# Design review: an antibody Fv against an XRE-family HTH domain

The target was the XRE-family HTH domain of a DNA-binding transcriptional regulator from Bacteroidota.

Target sequence: MDKKELQIAISKRIIQLREEKNISQSELGALCNMDKSNMSRIESGKTSPSIFTLYTIATKLEVDFSELFRFLEKSSENSTQ

Starting Fv: VH: EVQLQQSGAELVRAGSSVKMSCKASGYTFTSEPANWVKQRPGQGLEWIGYINPKYEYIKYNEKFKGKTTLTVDKSSSTAYMQLRSLTSEDSAVYFCARKDDDEPRVGFAYWGQGTTLTVSS VL: DISMTQGTSSLSARLGDRVTISCRASQDIGKRLNWYQQKPDGTVSLLIYYSPKLQSGVPSRFSGSGSGTDYSLTISTLEQEDIATYFCQQGRRLPFTFGGGTKLEIK

Predicted complex (target, then binder):
Amino acid sequence: MDKKELQIAISKRIIQLREEKNISQSELGALCNMDKSNMSRIESGKTSPSIFTLYTIATKLEVDFSELFRFLEKSSENSTQ
Amino acid sequence: EVQLQQSGAELVRAGSSVKMSCKASGYTFTSEPANWVKQRPGQGLEWIGYINPKYEYIKYNEKFKGKTTLTVDKSSSTAYMQLRSLTSEDSAVYFCARKDDDEPRVGFAYWGQGTTLTVSS
Amino acid sequence: DISMTQGTSSLSARLGDRVTISCRASQDIGKRLNWYQQKPDGTVSLLIYYSPKLQSGVPSRFSGSGSGTDYSLTISTLEQEDIATYFCQQGRRLPFTFGGGTKLEIK
Repeated sequence: MDKKELQIAISKRIIQLREEKNISQSELGALCNMDKSNMSRIESGKTSPSIFTLYTIATKLEVDFSELFRFLEKSSENSTQ
Repeated sequence: EVQLQQSGAELVRAGSSVKMSCKASGYTFTSEPANWVKQRPGQGLEWIGYINPKYEYIKYNEKFKGKTTLTVDKSSSTAYMQLRSLTSEDSAVYFCARKDDDEPRVGFAYWGQGTTLTVSS
Repeated sequence: DISMTQGTSSLSARLGDRVTISCRASQDIGKRLNWYQQKPDGTVSLLIYYSPKLQSGVPSRFSGSGSGTDYSLTISTLEQEDIATYFCQQGRRLPFTFGGGTKLEIK
């Protein structure tokens, strides 16, 4: 997975988690004290958010930080069920 | 104007499957999840799940996970719901719905007209 | 799951009456509470979202109140067109859940 693919995967995961929490892009931005353009840029998958930015997003979504990276676990997941 | 046009009423036999549609217009189809809601005669509303049309992420209410399949066709701006192994409990009106444009976007502001499904034994 | 309870399944009132419909959530939903109207023809429309916010195009005689677990929808002056079934719905977490509905009829 290259840098561009990783950025896109993280952005997609943020969108997925936000939608599961019934939170709009604008609402998540406000929760994180970010302006609309900053959150939109993060969700576009074209930038590399800082570790602290991602921690803040996970915290405001009330999910474990590791949930942002769950797509990395697919190759090691046990699917015996 | 945002519109959700649903397919017509269905009369089907128990044990079969049915696929109903929800055609969206008046907005960018891929920008908002399509939600599905069930209403049995004389009863309340049950949320079935949603599909994100852009990335095709699906979230089901666990009650419906083995019963339903949600899909989209981006080229026709249409969401589909398939119900399998039909029983009389599946006889209901099924709605598609989309969230409000007004922040914080927590309610379903746009509803289709509903598709009535009758399952005969 | 968060269960939603509407106190009455059916309510009779006269034109011009003030009508209040109650809704209780099994846990705090932080005002992520919506109200829907279903007309007799089956048409569903949003009245109140993120209680008490009024949906665009909805008459001002409709209002929402409440917080935490207890919410209400009020129609200040009942009109003929308000004859419908009213549902509350929590938008706090999945699965989204609805109250059982309150059918409003004319006395």

All structures and binding effects described here came from computation, not measurement.

## H:Y57I, L:R32Y and L:G91Y

The first candidate replaced H:Tyr57, L:Arg32 and L:Gly91 (H: and L: mark the binder's sequentially numbered heavy and light chains; target residues are unprefixed). The tyrosine lay against Lys12 and Gln16, the arginine paired with Glu27, and both light-chain residues hydrogen-bonded to Asn22.

Together, the replacements seemed to hurt predicted binding. No reliable complex emerged, and none could be blamed individually.

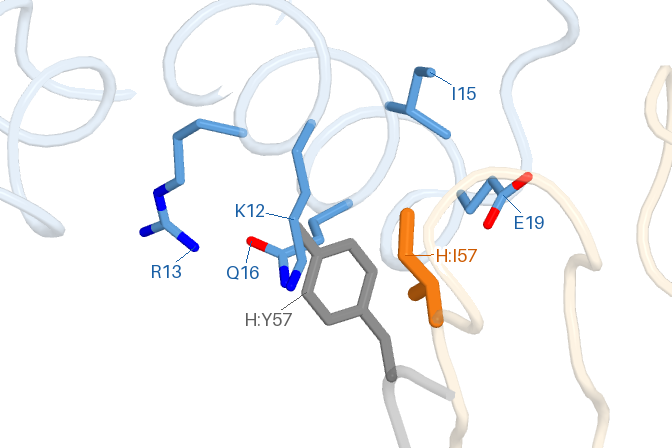
H:Y57I near Lys12 and Gln16, with the old side chain gray, the new one orange and target residues blue. Throughout, dashed lines are the polar contacts of just the one model drawn; some don't hold up in repeat predictions, and the text doesn't count them.

## H:E103L

H:Glu103, in CDR-H3, hydrogen-bonded to Ser24 and rested against Ser26. With leucine there, the modelled interaction suffered. The binder's placement was uncertain, but a greasy side chain plausibly suited these serines poorly.

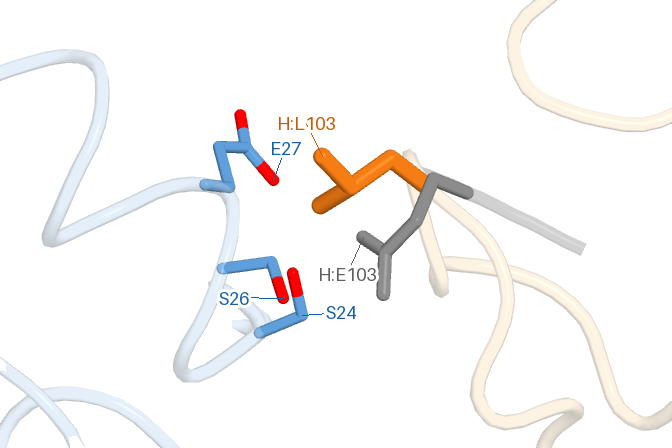
H:E103L beside Ser24, Ser26 and Glu27.

## H:Y55F

H:Tyr55, in CDR-H2, leaned on Lys12. On this prediction, H:Y55F would leave binding about the same, so the baseline stayed. Phenylalanine contacted Lys12 and Ile15, while H:Tyr57 gained hydrogen bonds to Glu19 and the Gln16 backbone. The hydroxyl at H:55 appeared dispensable.

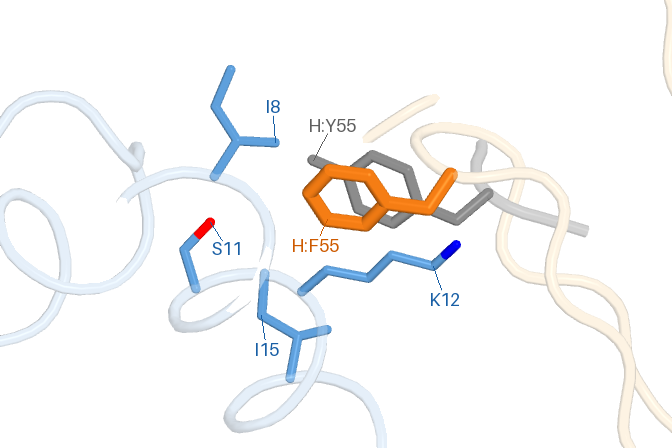
H:Y55F beside Lys12 and Ile15.

## H:Y57R

Arginine replaced the H:Tyr57 ring that covered Lys12 and Gln16. Carrying it, the Fv was predicted to be a far weaker binder than the baseline. Its contacts could not be established, though losing the ring and bringing positive charge toward Lys12 were both plausible costs.

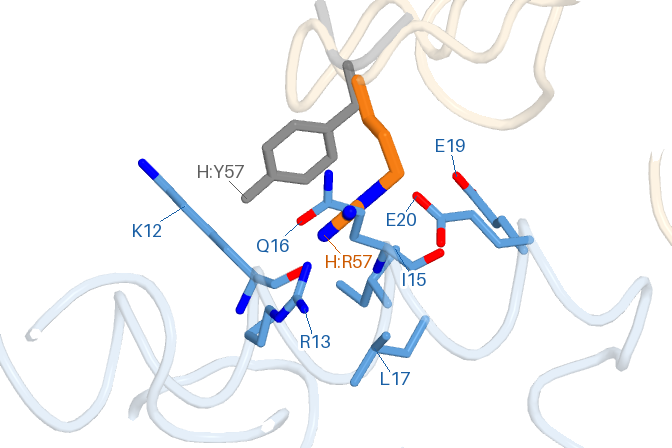
H:Y57R laid onto the earlier pose, near Lys12, Arg13 and Gln16.

## H:Y55G

This candidate removed the H:Tyr55 side chain from against Lys12. Its computed affinity trailed the baseline's by a wide margin, and no dependable geometry emerged. Since phenylalanine had been tolerated, the ring's bulk probably mattered, although glycine may also have loosened the loop.

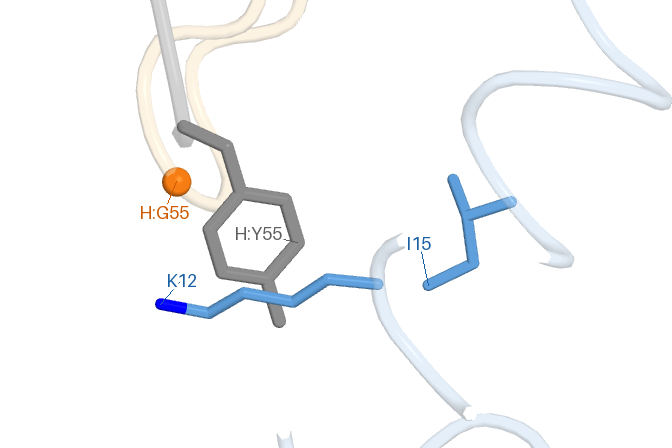
H:Y55G beside Lys12 and Ile15.

## H:Y50R, H:Y57V and H:P104Y

H:Tyr50 lay against Glu19 and hydrogen-bonded to the Glu20 backbone, H:Tyr57 covered Lys12 and Gln16, and H:Pro104 grazed Glu27. Replacing all three seemed to hurt predicted binding badly. The complex was unresolved; losing two CDR-H2 rings was one possible cause.

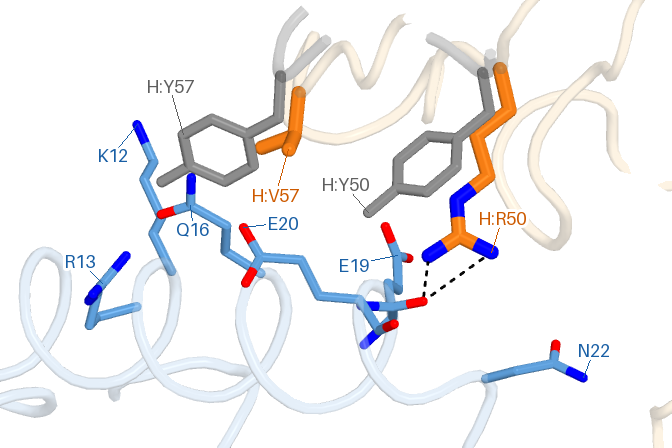
H:Y50R and H:Y57V near Lys12, Gln16, Glu19 and Glu20.

## L:F96D

L:Phe96, in CDR-L3, sat against Asn22. The modelled interaction with the L:F96D variant suffered. No trustworthy arrangement was found, but burying a carboxylate in place of a nonpolar ring would likely be costly.

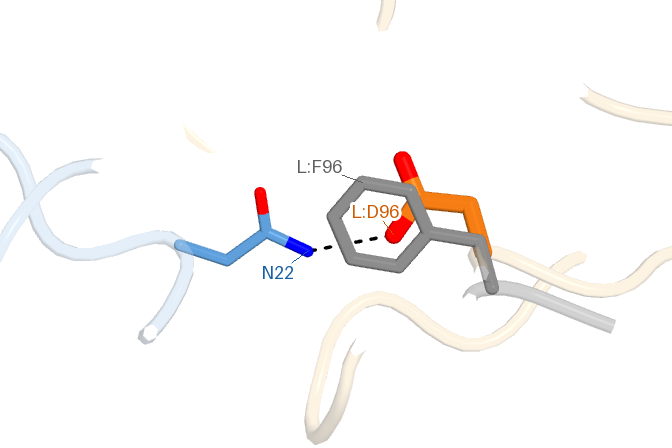
L:F96D beside Asn22.

## H:N52K, H:Y57P and L:R32M

H:Asn52 hydrogen-bonded to Glu19, H:Tyr57 met Lys12 and Gln16, and L:Arg32 held Glu27 and the Asn22 backbone. On this prediction, the replacements would make binding much weaker. The Fv could not be placed reliably. Methionine could not keep the salt bridge, and proline may have distorted CDR-H2, but neither effect was isolated.

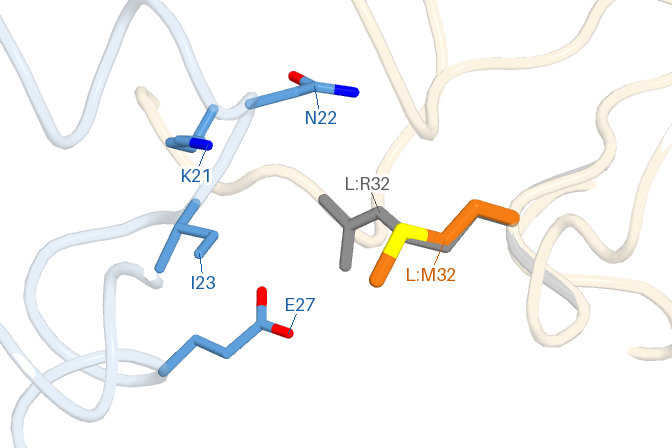
L:R32M laid onto the earlier pose, near Asn22 and Glu27.

## H:Y57T, L:G91K and L:F96S

H:Tyr57 rested on Lys12 and Gln16, while the L:Gly91 backbone and L:Phe96 ring both engaged Asn22. With these replacements, the Fv was expected to bind far more weakly than the baseline. Its orientation remained uncertain; disturbing both contact patches at once may have been responsible.

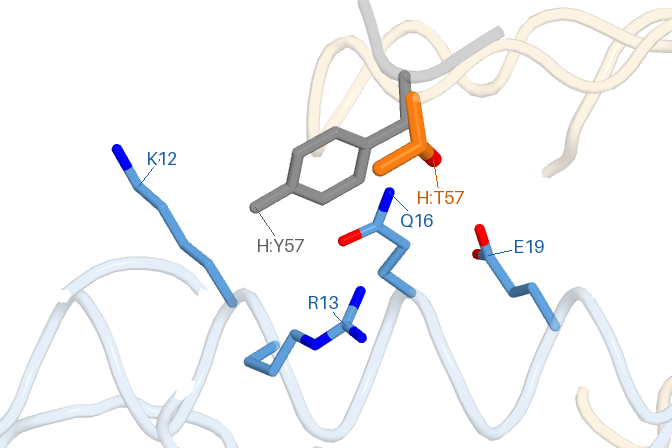
H:Y57T laid onto the earlier pose, near Lys12 and Gln16.

## H:Y57F

This replacement removed only the hydroxyl from H:Tyr57, beside Lys12 and Gln16. The predicted affinity exceeded that of the starting Fv, and the candidate became the baseline.

Phenylalanine kept both contacts, while H:Asn52 settled against Glu19 and H:Lys59 against Glu20. Given the arginine result, the site seemed to favor an aromatic ring, which can lie along the methylene groups of lysine and glutamine. Dropping the hydroxyl perhaps made that ring easier to bury.

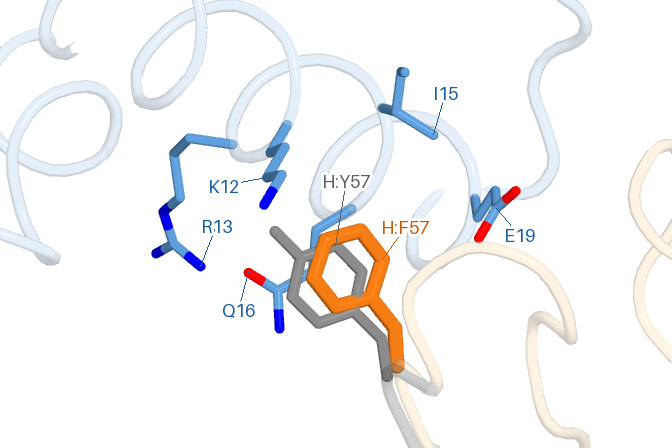
H:Y57F beside Lys12, Gln16 and Glu19.

## H:V106P

H:Val106, in CDR-H3, only brushed Asn22. Proline there seemed to hurt predicted binding and was not kept. Its backbone hydrogen-bonded to Asn22, but H:Lys59 left Glu20 and H:Arg105 left Ser24. Stiffening the loop may have cost more in this setting than the new bond returned.

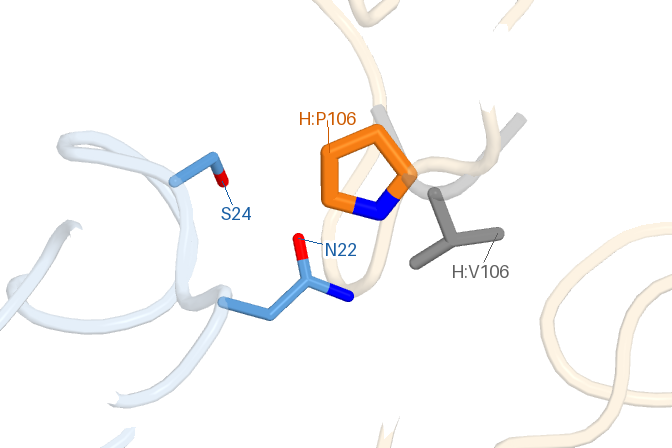
H:V106P beside Asn22 and Ser24.

## H:P33V, H:N52S and L:L94Y

H:Pro33 grazed Glu19, H:Asn52 hydrogen-bonded to it, and L:Leu94 rested on Glu20. The modelled interaction with this variant suffered severely.

The binder shifted: H:Val33 met Leu31, H:Ser52 skimmed Ala30 and Asn33, and L:Tyr94 engaged Lys21, Asn22 and Ile23. Heavy-chain contacts with Glu20 and Ser24 disappeared. The new contacts apparently could not replace the original hold around Glu19.

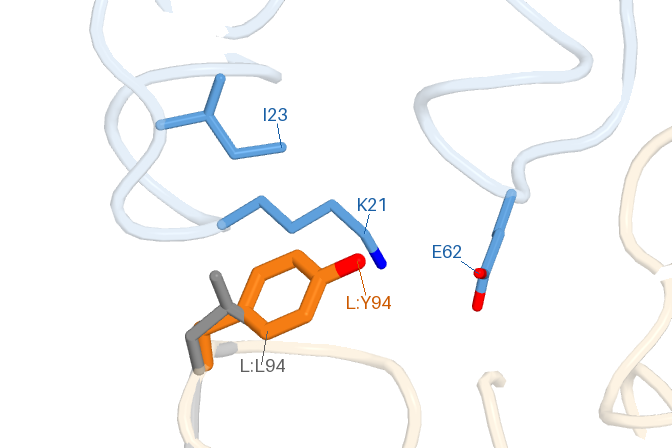
L:L94Y near Lys21, Ile23 and Glu62, with the old binder laid onto the new pose.

## H:R105S, H:V106P and L:F96L

H:Arg105 lay against Ser24, H:Val106 brushed Asn22, and L:Phe96 pressed on that same asparagine. On this prediction, the replacements would make binding stronger, and all three joined H:Y57F in the baseline.

H:Ser105 made only glancing contacts, H:Pro106 met Glu27, and L:Leu96 stayed against Asn22. H:Glu32 gained a salt bridge to Arg18 and contacts with Ser24 and Gln25, while H:Glu103 loosened from the serines and H:Lys59 left Glu20. Because H:V106P alone had been unfavorable, context evidently mattered. Smaller neighbors perhaps gave the proline-bearing loop room to settle.

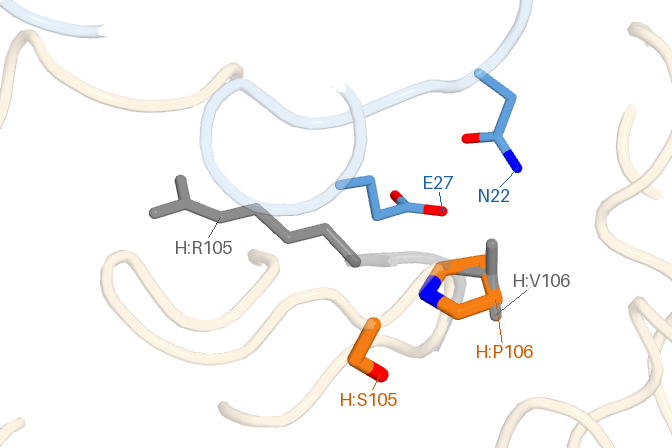
H:R105S and H:V106P near Asn22 and Glu27, with the old binder laid onto the new pose.

## H:Y50E, H:K99R and H:D102S

In this baseline, H:Tyr50 hydrogen-bonded to the Glu19 and Glu20 backbones, H:Lys99 held Asn22 and Glu27, and the H:Asp102 backbone bonded to Ser26. Carrying the replacements, the Fv was predicted to be a far weaker binder.

H:Glu50 sat close to Glu19, and H:Arg99 approached Arg18 while still bonding to Asn22. H:Ser102 scarcely reached Ser26, and L:Arg92 lost its salt bridge to Glu62. Repulsion between like charges probably contributed.

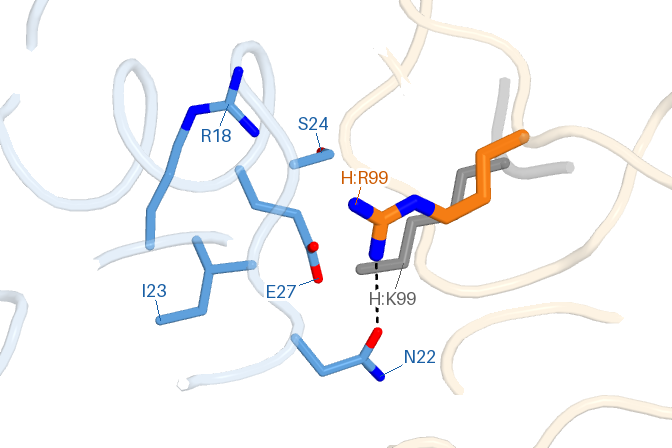
H:K99R among Arg18, Asn22, Ser24 and Glu27.

## H:E32H, H:E103G and L:R93E

H:Glu32 engaged Arg18, Ser24 and Gln25, H:Glu103 now only skimmed Ser24 and Ser26, and L:Arg93 had no consistent partner. The computed affinity of this candidate exceeded the baseline's, and all three replacements were carried forward.

Neither H:His32 nor L:Glu93 held a lasting contact, but the H:Gly103 backbone hydrogen-bonded to both serines. The H:Ser105 backbone bonded to Glu27, H:Pro106 met Ser24, and L:Leu94 reached Asn22, although some contacts with Ile15 and Glu19 were lost. Unlike the earlier leucine, glycine may have let the main chain approach the serines, though its contribution was not isolated.

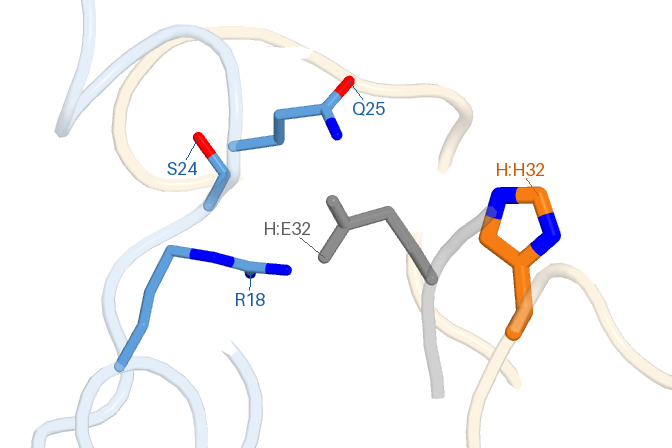
H:E32H near Arg18, Ser24 and Gln25.

## H:Y50H, H:F57L and L:L96F

H:Tyr50 engaged Glu19 and the Glu20 backbone, H:Phe57 covered Lys12 and Gln16, and L:Leu96 lightly touched Asn22. The modelled interaction suffered with these replacements, and the baseline stood.

In a shifted complex, H:Leu57 contacted Lys12, Ile15 and Gln16, and L:Phe96 met Asn22, but H:His50 hardly reached Glu19. H:Ser105 and L:Arg32 lost their bonds to Glu27, and H:Pro106 left Ser24. Extra packing along the helix apparently did not offset those losses.

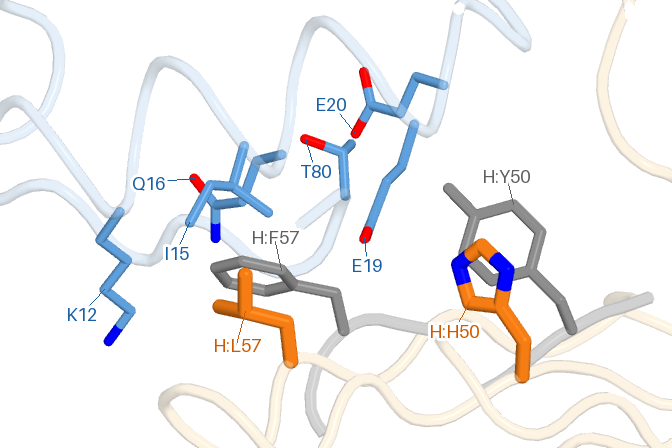
H:F57L and H:Y50H near Lys12, Ile15, Gln16 and Glu19.

## H:Y50F, H:P104V and L:R32K

H:Tyr50 lay on Glu19 and bonded to the Glu20 backbone, H:Pro104 skimmed Ser24, Ser26 and Glu27, and L:Arg32 paired with Glu27. The replacements seemed to hurt predicted binding greatly and were dropped.

L:Lys32 kept the salt bridge and H:Phe50 stayed against Glu19, but the bond to Glu20 vanished. H:Val104 only grazed Ser26, while H:Ser105 and H:Pro106 lost their holds on Glu27 and Ser24. The missing hydroxyl and a less constrained CDR-H3 were both plausible causes.

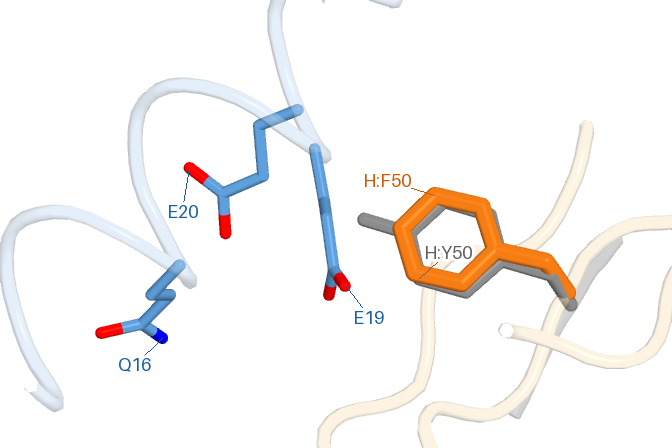
H:Y50F beside Gln16, Glu19 and Glu20.

## H:E32H, H:Y57F, H:E103G, H:R105S, H:V106P, L:R93E and L:F96L together

The best design carried these seven replacements. It was predicted to bind far better than the starting Fv, with a confidently modelled interface.

Final sequence: VH: EVQLQQSGAELVRAGSSVKMSCKASGYTFTSHPANWVKQRPGQGLEWIGYINPKYEFIKYNEKFKGKTTLTVDKSSSTAYMQLRSLTSEDSAVYFCARKDDDGPSPGFAYWGQGTTLTVSS VL: DISMTQGTSSLSARLGDRVTISCRASQDIGKRLNWYQQKPDGTVSLLIYYSPKLQSGVPSRFSGSGSGTDYSLTISTLEQEDIATYFCQQGRELPLTFGGGTKLEIK

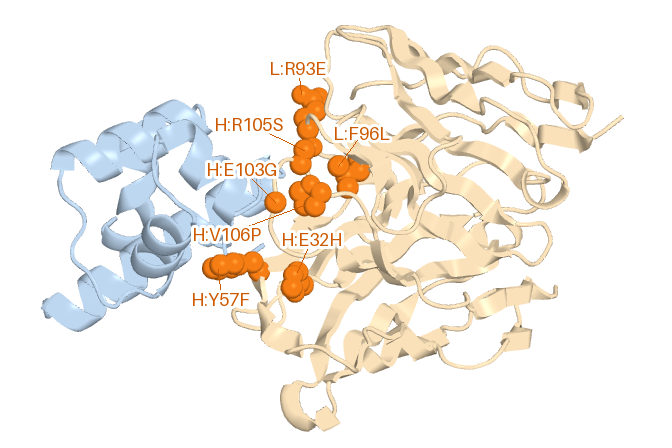
The whole final complex, with the target pale blue, the binder pale orange and side chains that differ from the start as orange spheres.

Along the target helix bearing Lys12 through Glu20, the predictions favored aromatic rings: phenylalanine at H:57, tyrosine or phenylalanine at H:55, and tyrosine at H:50, with H:Asn52 bonding to Glu19. Single replacements supported the preferences at H:55 and H:57; those at H:50 and H:52 rested on combined changes.

From Asn22 to Glu27, they favored hydrogen bonds, many through the binder's backbone. H:Lys99 and L:Gly91 held Asn22, while H:Asp102, the small H:Gly103 and H:Ser105, and H:Pro106 followed Ser24 through Glu27. L:Arg32 and L:Arg92 supplied positive charges for Glu27 and Glu62, and nonpolar side chains suited L:94 and L:96 near Asn22.

The predictions argued against stripping the CDR-H2 rings, placing like charges near Lys12, Arg18 or Glu19, and using aspartate at L:96 or leucine at H:103. Proline at H:106 was favored only when introduced alongside H:R105S and L:F96L.